# Nanobody substitutions against a Sulfolobaceae nitrate reductase delta subunit

Target sequence: MNLLEVIGDLLEYPREWIKRKETIMNLVSESLSPNKYLIFEFLKSVSNYKELDLEEIYVSTFDNSDYTTLYMTYYITGEEKSRAKTPKRGFLLAWLKSRTKVNSNELPDYLPLLLKYLSNTEDEEVKKLIQEPMKILSDRLKEKNSVFYPLVLAAYLELYGGEDRR

Starting nanobody (VHH): EVQLVESGGGLVQPGGSLTLSCAASGSTSNIIVMAWYRQAPGKKRELVAGITNDGVVGYMDSVKGRFTISRDNAKNSVYLQMNSLRAEDTAVYYCAANAIDSRVRALQYWGQGTLVTVSS

A model of the two together, with the target as the first chain:
Amino acid sequence: MNLLEVIGDLLEYPREWIKRKETIMNLVSESLSPNKYLIFEFLKSVSNYKELDLEEIYVSTFDNSDYTTLYMTYYITGEEKSRAKTPKRGFLLAWLKSRTKVNSNELPDYLPLLLKYLSNTEDEEVKKLIQEPMKILSDRLKEKNSVFYPLVLAAYLELYGGEDRR
Amino acid sequence: EVQLVESGGGLVQPGGSLTLSCAASGSTSNIIVMAWYRQAPGKKRELVAGITNDGVVGYMDSVKGRFTISRDNAKNSVYLQMNSLRAEDTAVYYCAANAIDSRVRALQYWGQGTLVTVSS
């Protein structure tokens, strides 16, 4: 189990993963990546929240603000998810759909979907596309002192880090 | 750019103690996570302990209660206090750091390693 799949799960609506929290903690503990401690940082931060409170924080962070949206093409085009699409965003969404071929009710630029795709697929073109969007999202989450910041930071490090400099 | 230098390894008898140090230099404010790994001859590298820049720590099961990771921000150093050492703790210990540089590149840095031998 690599950490990208787990981070994808944890960035879903809390109802989708909260009952599996113990299983997720056990899977994370088995990882040899030190980025797992950022995931534990998230889990510690939310350990005292009731499910409803965590759901409210999730909505206010990701659904009620385009500034920290989980839809990656926003950071490329500047087009808010609640507005009409430009041809450029439509092209990017179609391109992502064709590459990932994931059957989902979410738009194909939804970060949890992309992280799960990348957890089992070596796709350098998708990785390149979302690198700057993920960094922008991470910086904005840090600015807001979001409990979700360590998760996105961990995903960034898993995707883009790791050249051995010995 | 970050450089990591380990020290404190050596020969120790079973039940003894050692403190490993990892001094970080360069762009140390970019470091997000630091960790100690170890690798014994013929074995896979193991993640021993880690610490985030917000102070969350963790350990592999076989060293919990015996090893303590800590940091000194003033010296840009991370330490591994190893107590109640056993023969199976014999390994080369490596310090590693995950960082994001000012050009938003994600990088992993490794030290040269320090040998710990637990033997009577």
């Amino acid at each position: 189990m690599n950490l990208l799949e787990v981070i994808g799960d944890l960035l879903e609506y809390p109802r989708e993963w909260i009952k599996r929290k113990e299983t997720i903690m056990n899977l994370v503990s088995e990882s040899l990546s030190p980025n797992k401690y950022l995931i534990f940082e998230f889990l510690k931060s939310v350990s005292n929240y009731k499910e409803l409170d965590l759901e409210e924080i999730y909505v206010s962070t990701f659904d009620n603000s385009d500034y920290t949206t989980l839809y990656m093409t926003y950071y490329i085009t500047g087009e808010e998810k609640s507005r009409a699409k430009t041809p450029k965003r439509g092209f990017l969404l179609a391109w992502l759909k064709s590459r990932t071929k994931v059957n989902s009710n979410e738009l194909p630029d939804y970060l949890p979907l992309l992280l799960k795709y990348l957890s089992n697929t070596e796709d350098e073109e998708v990785k390149k596309l979302i690198q700057e969007p993920m960094k922008i999202l991470s910086d904005r989450l840090k600015e807001k002192n979001s409990v979700f910041y360590p998760l996105v930071l961990a995903a960034y490090l898993e995707l883009y880090g790791g050249e051995d400099r010995r | 750019e970050v450089q990591l230098v380990e020290s404190g390894g050596g020969l120790v008898q079973p039940g003894g103690s050692l403190t490993l140090s990892c001094a970080a230099s360069g762009s140390t404010s970019n470091i997000i996570v630091m960790a100690w790994y170890r690798q014994a001859p013929g074995k896979k590298r193991e993640l021993v302990a880690g610490i985030t820049n917000d102070g969350v720590v963790g350990y592999m099961d076989s060293v919990k209660g015996r090893f303590t990771i800590s940091r000194d921000n003033a010296k840009n150093s991370v330490y591994l206090q190893m107590n109640s050492l056993r023969a199976e703790d014999t390994a080369v210990y490596y310090c590693a750091a995950n960082a994001i540089d000012s050009r938003v590149r994600a990088l992993q840095y490794w030290g040269q390693g320090t040998l710990v031998t637990v033997s009577s």

The site on the nitrate reductase delta subunit was largely helical. One side, from target Leu32 to Glu41, met the binder's CDR1, CDR2 and framework. The other, including target Lys135, Tyr156, Leu157 and Tyr160, mainly met CDR3. Residues are numbered sequentially along each chain, without an antibody numbering scheme.

All structures and binding outcomes here were predicted computationally, and none was measured. Each candidate carried one substitution and was compared with the reference, meaning the best design up to that point.

## CDR2 beside target Tyr37 and Glu41

The Gly58Val candidate, modelled with the target, appeared to be a far weaker binder than the starting design. Binder Gly58 had made a backbone hydrogen bond to target Tyr37, whereas the candidate could not be placed reliably. A branched side chain may have crowded this close approach.

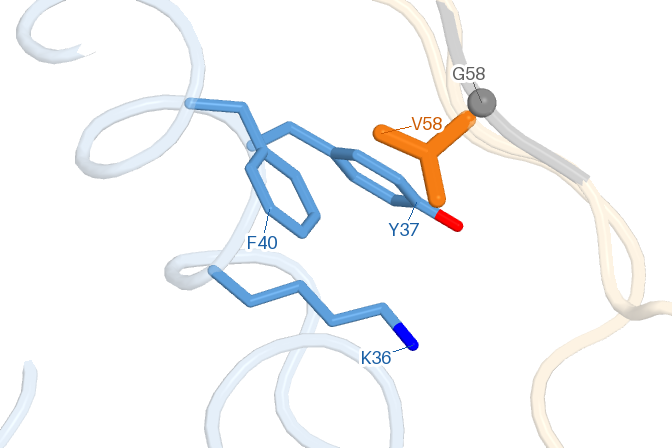
Gly58Val laid onto the reference pose near target Lys36, Tyr37 and Phe40, with the old side chain in gray, the new one in orange and target residues in blue. In every panel, a dashed line is a polar contact in that particular model; a bond that most other predictions lack is treated as absent in the text.

Val56Lys was expected to bind much more weakly than the reference. Binder Val56 had rested against target Glu41. Lysine could in principle pair with that acid, but no dependable binding geometry emerged, so the compact valine may have provided packing that a long, flexible chain could not.

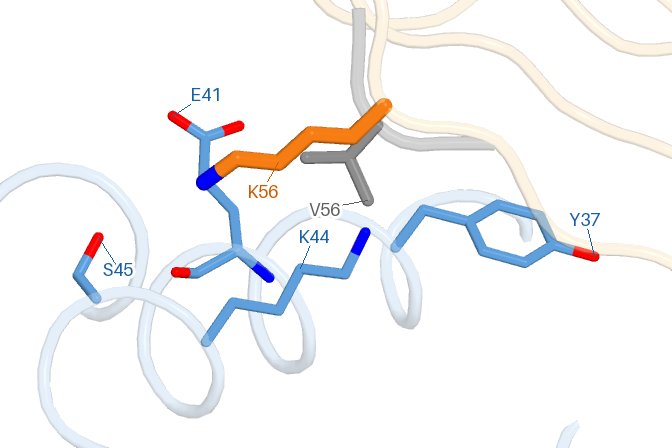
Val56Lys laid onto the reference pose, with target Tyr37, Glu41, Lys44 and Ser45.

## CDR3 and the target's C-terminal stretch

The binder bearing Ala99Val underperformed the reference in predicted binding. Both alanine and valine only grazed target Leu157, so the contacts did not explain the loss. The starting design remained the reference.

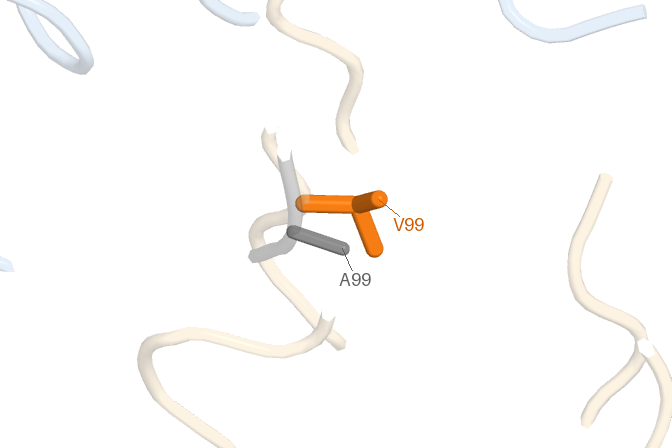
Ala99Val, with no target residue near enough to be drawn.

Leu107Gly raised the predicted affinity and became the reference. The leucine had brushed target Gly161 and Gly162, and the glycine lay just as lightly against Tyr160, Gly161 and Arg165. Elsewhere, binder Ile100 gained packing against target Leu153, and binder Gln108 formed a hydrogen bond with target Gly161, backbone to backbone. Removing a bulky side chain that contributed little may have let CDR3 settle more closely.

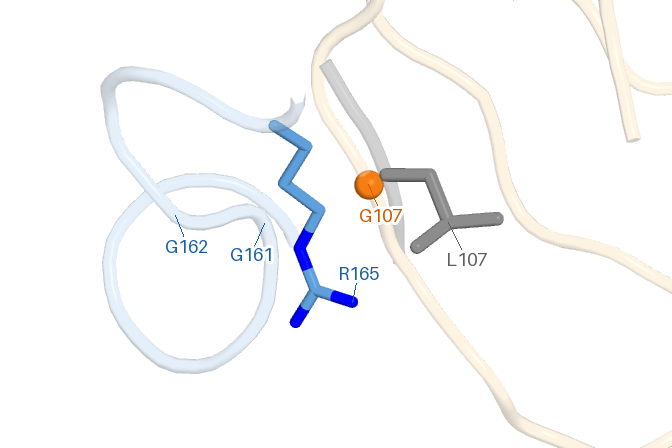
Leu107Gly beside target Gly161, Gly162 and Arg165.

In the modelled complex, Gly107Ala seemed no different as a binder. Alanine kept the faint contacts with target Tyr160 and Gly161, and binder Arg105 no longer sat near the like charge of target Arg165. A methyl group apparently fitted without adding anything, and glycine was retained.

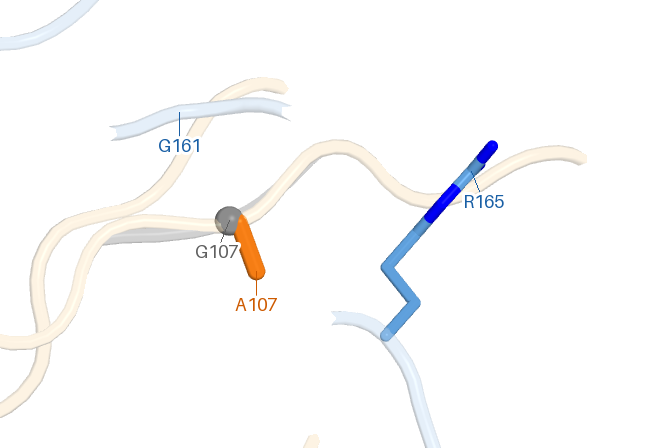
Gly107Ala beside target Gly161 and Arg165.

The Ala106His candidate was expected to hold the target far more weakly than the reference did. Binder Ala106 had nestled against target Tyr156 and Tyr160, and with histidine the complex had no reliable arrangement. The imidazole ring was plausibly too large for the space beside the two tyrosines.

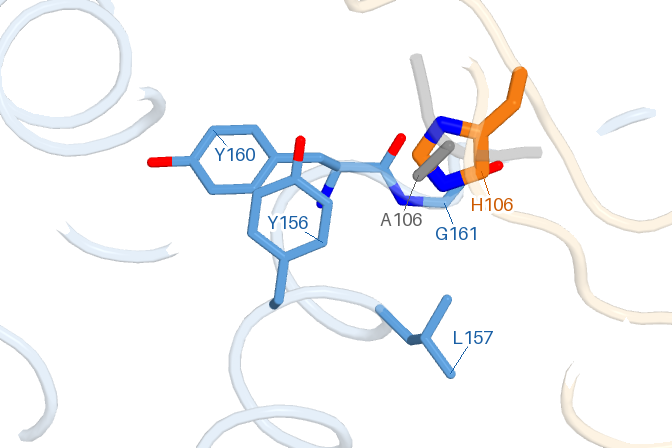
Ala106His with target Tyr156, Leu157, Tyr160 and Gly161.

The binder carrying Gly107Asn fell far short of the reference in the prediction. Asparagine made only glancing contact with target Gly161 and Gly162, and the backbone hydrogen bond from binder Gln108 to target Gly161 disappeared. Binder Arg105 again lost its proximity to target Arg165, but that had also happened harmlessly with alanine. The missing hydrogen bond, also absent with leucine, was the likelier cause.

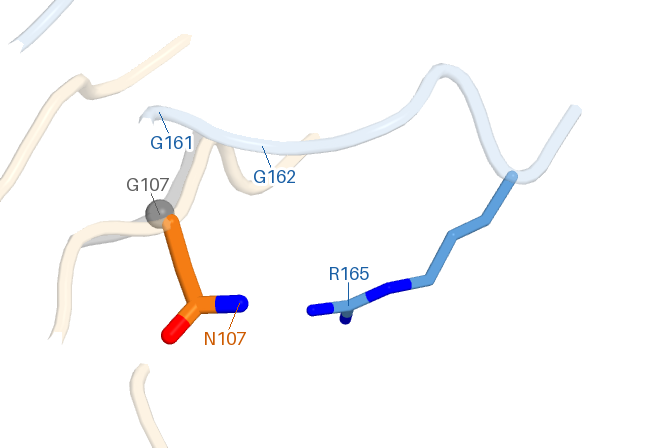
Gly107Asn beside target Gly161, Gly162 and Arg165.

## CDR2 opposite target Glu41

With Asp54Arg, computed affinity went up, and the substitution joined Leu107Gly in the reference. Binder Asp54 had held a negative charge close to target Glu41. Arginine instead formed a salt bridge with Glu41 and packed against both it and target Tyr149, so the gain probably came from turning repulsion into attraction. Binder Leu47 also gained contact with target Lys36 and binder Arg103 paired with target Glu132, while binder Ile100 lost its contact with target Leu153.

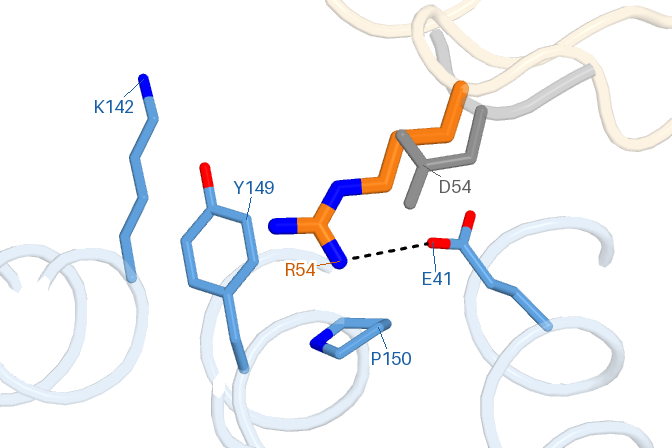
Asp54Arg with target Glu41, Lys142, Tyr149 and Pro150.

## CDR3 from target Tyr156 to Asp164

As modelled, Gly107Thr looked about as good a binder as the reference and was not kept. Glycine now skimmed target Gly161 and Asp164, whereas threonine packed against Asp164. The salt bridge between binder Arg103 and target Glu132 was lost at no evident net cost. Position 107 seemed to accept short side chains more readily than the longer leucine or asparagine.

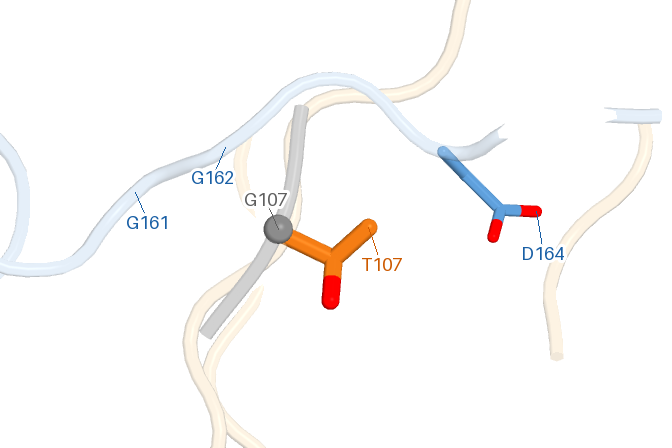
Gly107Thr beside target Gly161, Gly162 and Asp164.

Val104Gly was expected to bind more tightly than the reference and was carried forward. Valine had packed against target Lys135, with backbone hydrogen bonds to target Gln131 and Tyr156. Glycine kept only the bond to Tyr156, and binder Arg103 lost its salt bridge with target Glu132. These losses did not explain the improvement, although glycine may have eased strain in the loop.

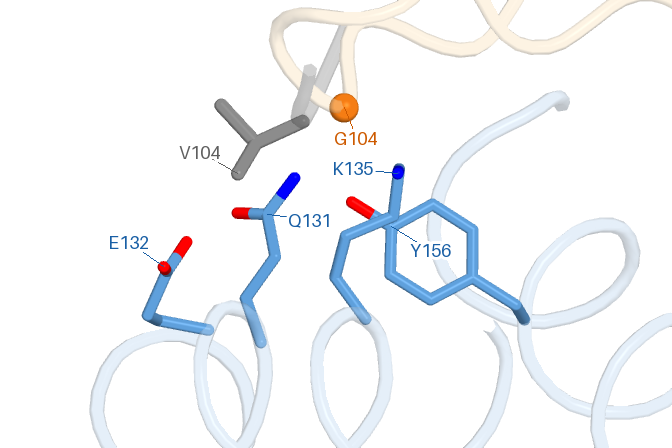
Val104Gly with target Gln131, Glu132, Lys135 and Tyr156.

The binder bearing Ala106Gln was predicted to underperform this new reference. Glutamine hydrogen-bonded to the backbone of target Tyr160 and lay against Tyr160 and Gly161, but gave up alanine's contact with target Tyr156. The added polar bond apparently did not repay the loss of a snug nonpolar fit.

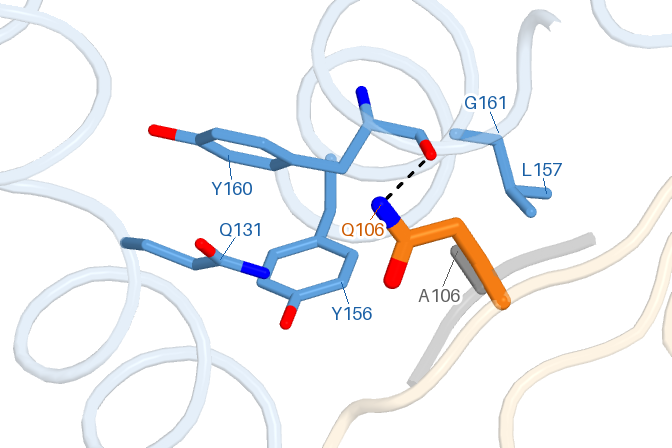
Ala106Gln with target Gln131, Tyr156, Leu157, Tyr160 and Gly161.

## Tyrosines on both sides of the site

For Gly58Trp, predicted affinity was sharply down. Glycine had only light contact with target Tyr37 in this reference, while tryptophan packed against target Tyr37 and Phe40. Together with the valine result, this suggested that position 58 needed either glycine's small size or its backbone freedom, whatever extra contact a side chain offered.

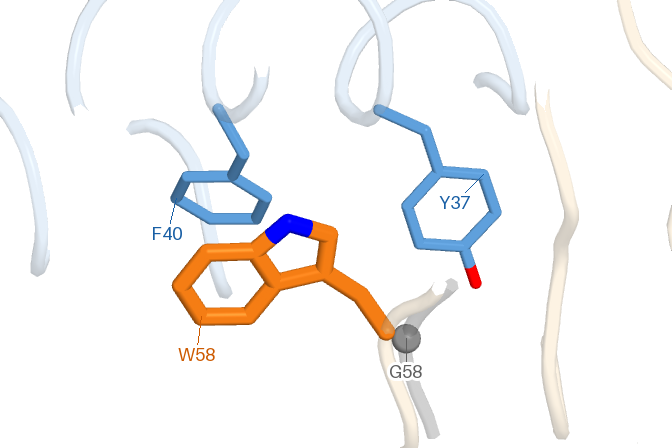
Gly58Trp beside target Tyr37 and Phe40.

Modelled in the complex, Ala106Phe appeared to be a much weaker binder. The ring contacted target Leu157, Tyr160 and Gly161, but alanine's packing against Tyr156 was gone, and binder Asn98 lost its contact with target Leu157. As with histidine, an aromatic ring seemed too bulky to sit where the methyl group had.

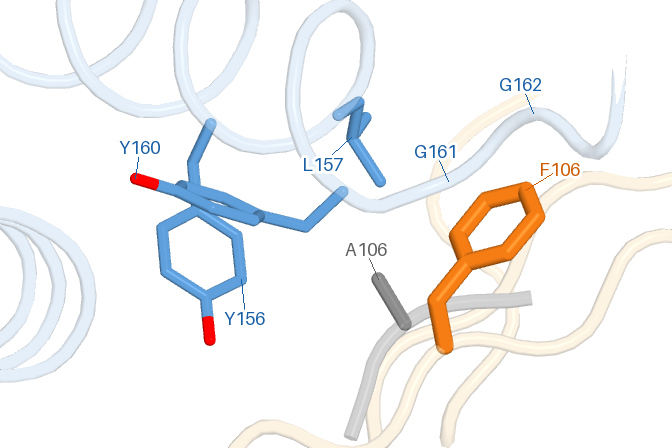
Ala106Phe with target Tyr156, Leu157, Tyr160, Gly161 and Gly162.

Val57Thr was expected to bind about as tightly as the reference, which stayed unchanged. Valine had no consistent target contact, and the similarly shaped threonine only just reached target Tyr37. This position probably contributed little to the interface.

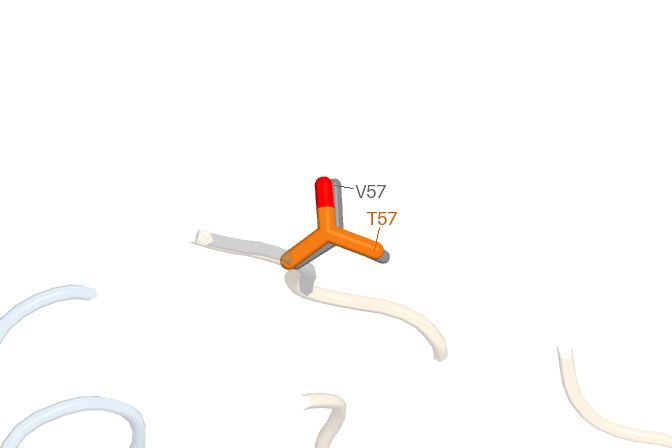
Val57Thr, with no target residue close enough to be shown.

## Around target Pro34 and Leu157

The binder with Asn98Trp performed like the reference in the prediction and was set aside. Asparagine had hydrogen-bonded to target Asn35 and packed against Leu157, whereas tryptophan lay against target Pro34, Asn35 and Leu157. Binder Ala35 and Leu47 gained contact with target Pro34, and binder Gln108 hydrogen-bonded to the backbone of target Gly162, while Leu47 left target Lys36. The new contacts may have roughly balanced those lost.

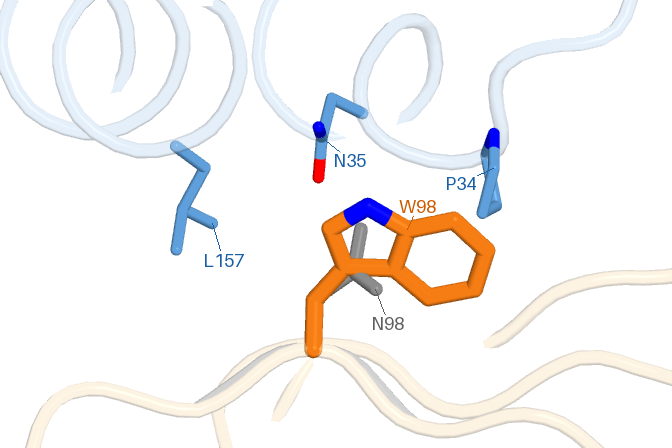
Asn98Trp with target Pro34, Asn35 and Leu157.

Gly50Val left computed affinity essentially flat and was not adopted. Glycine had grazed target Tyr37, and valine packed against both it and target Pro34. Binder Ala35 and Leu47 also reached Pro34, and the backbone of binder Gly104 bonded to target Gln131. However, binder Leu47 and Thr52 lost their packing against target Tyr37, and Leu47 also lost target Lys36, suggesting that contact had merely been redistributed.

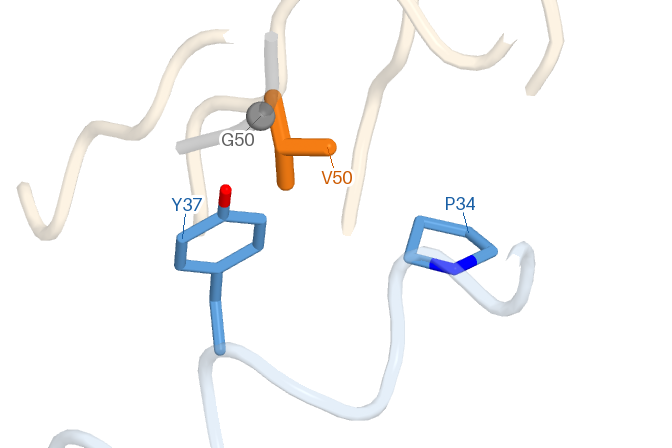
Gly50Val beside target Pro34 and Tyr37.

The modelled Ala106Val candidate seemed comparable to the reference as a binder, so alanine stayed. Valine preserved the contacts with target Tyr156 and Tyr160 and added Leu157 and Gly161, while binder Gln108 also packed against Gly161. Unlike glutamine and phenylalanine, it remained against both tyrosines, which may explain why it was tolerated.

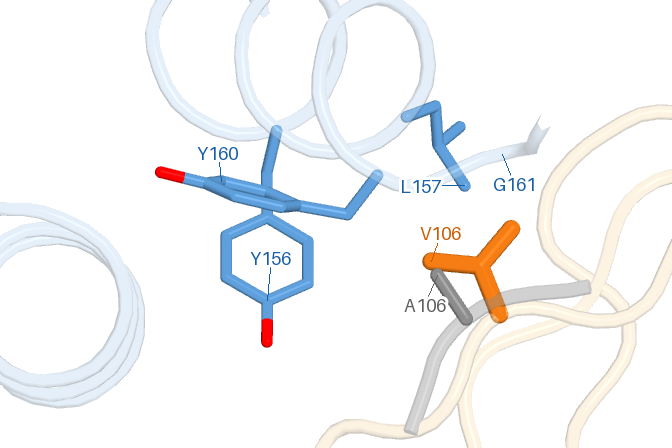
Ala106Val with target Tyr156, Leu157, Tyr160 and Gly161.

## The whole interface

The best design combined Asp54Arg + Val104Gly + Leu107Gly. It was predicted to bind far better than the starting nanobody, and its interface was modelled with confidence.

Final sequence: EVQLVESGGGLVQPGGSLTLSCAASGSTSNIIVMAWYRQAPGKKRELVAGITNRGVVGYMDSVKGRFTISRDNAKNSVYLQMNSLRAEDTAVYYCAANAIDSRGRAGQYWGQGTLVTVSS

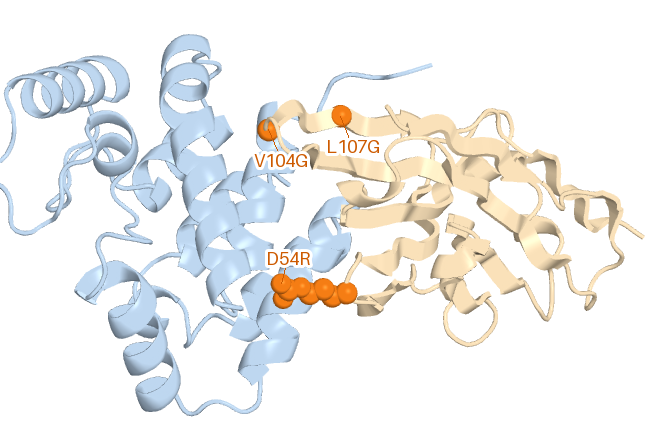
The whole final complex, with the target in pale blue, the binder in pale orange and the substitutions Asp54Arg + Val104Gly + Leu107Gly as orange spheres.

The predictions favored a binder that covered the target's nonpolar surface with aliphatic side chains. Binder Ile32 lay against target Leu38, Leu153 and Leu157, binder Val33 against target Pro34, binder Leu47 against target Leu32, Lys36 and Tyr37, and binder Ile100 against target Tyr156 and Leu157. Hydrogen bonds joined binder Tyr37 to the backbone of target Leu32, and binder Thr52 to target Glu41. None of these binder positions was varied, so their importance was inferred from structure alone. Binder position 98, facing target Asn35 and Leu157, accepted either asparagine or tryptophan.

In CDR2, the predictions favored arginine at 54 and valine at 56, both against target Glu41, with glycine at 58. In CDR3, they favored alanine at 99, glycine at 104 with its backbone bond to target Tyr156, alanine or valine at 106, and glycine, alanine or threonine at 107. They argued against aspartate at 54, lysine at 56, valine at 99 or 104, long or aromatic side chains at 106, and leucine or asparagine at 107. Bulk at 58 was also disfavored, even when it added contact with the target.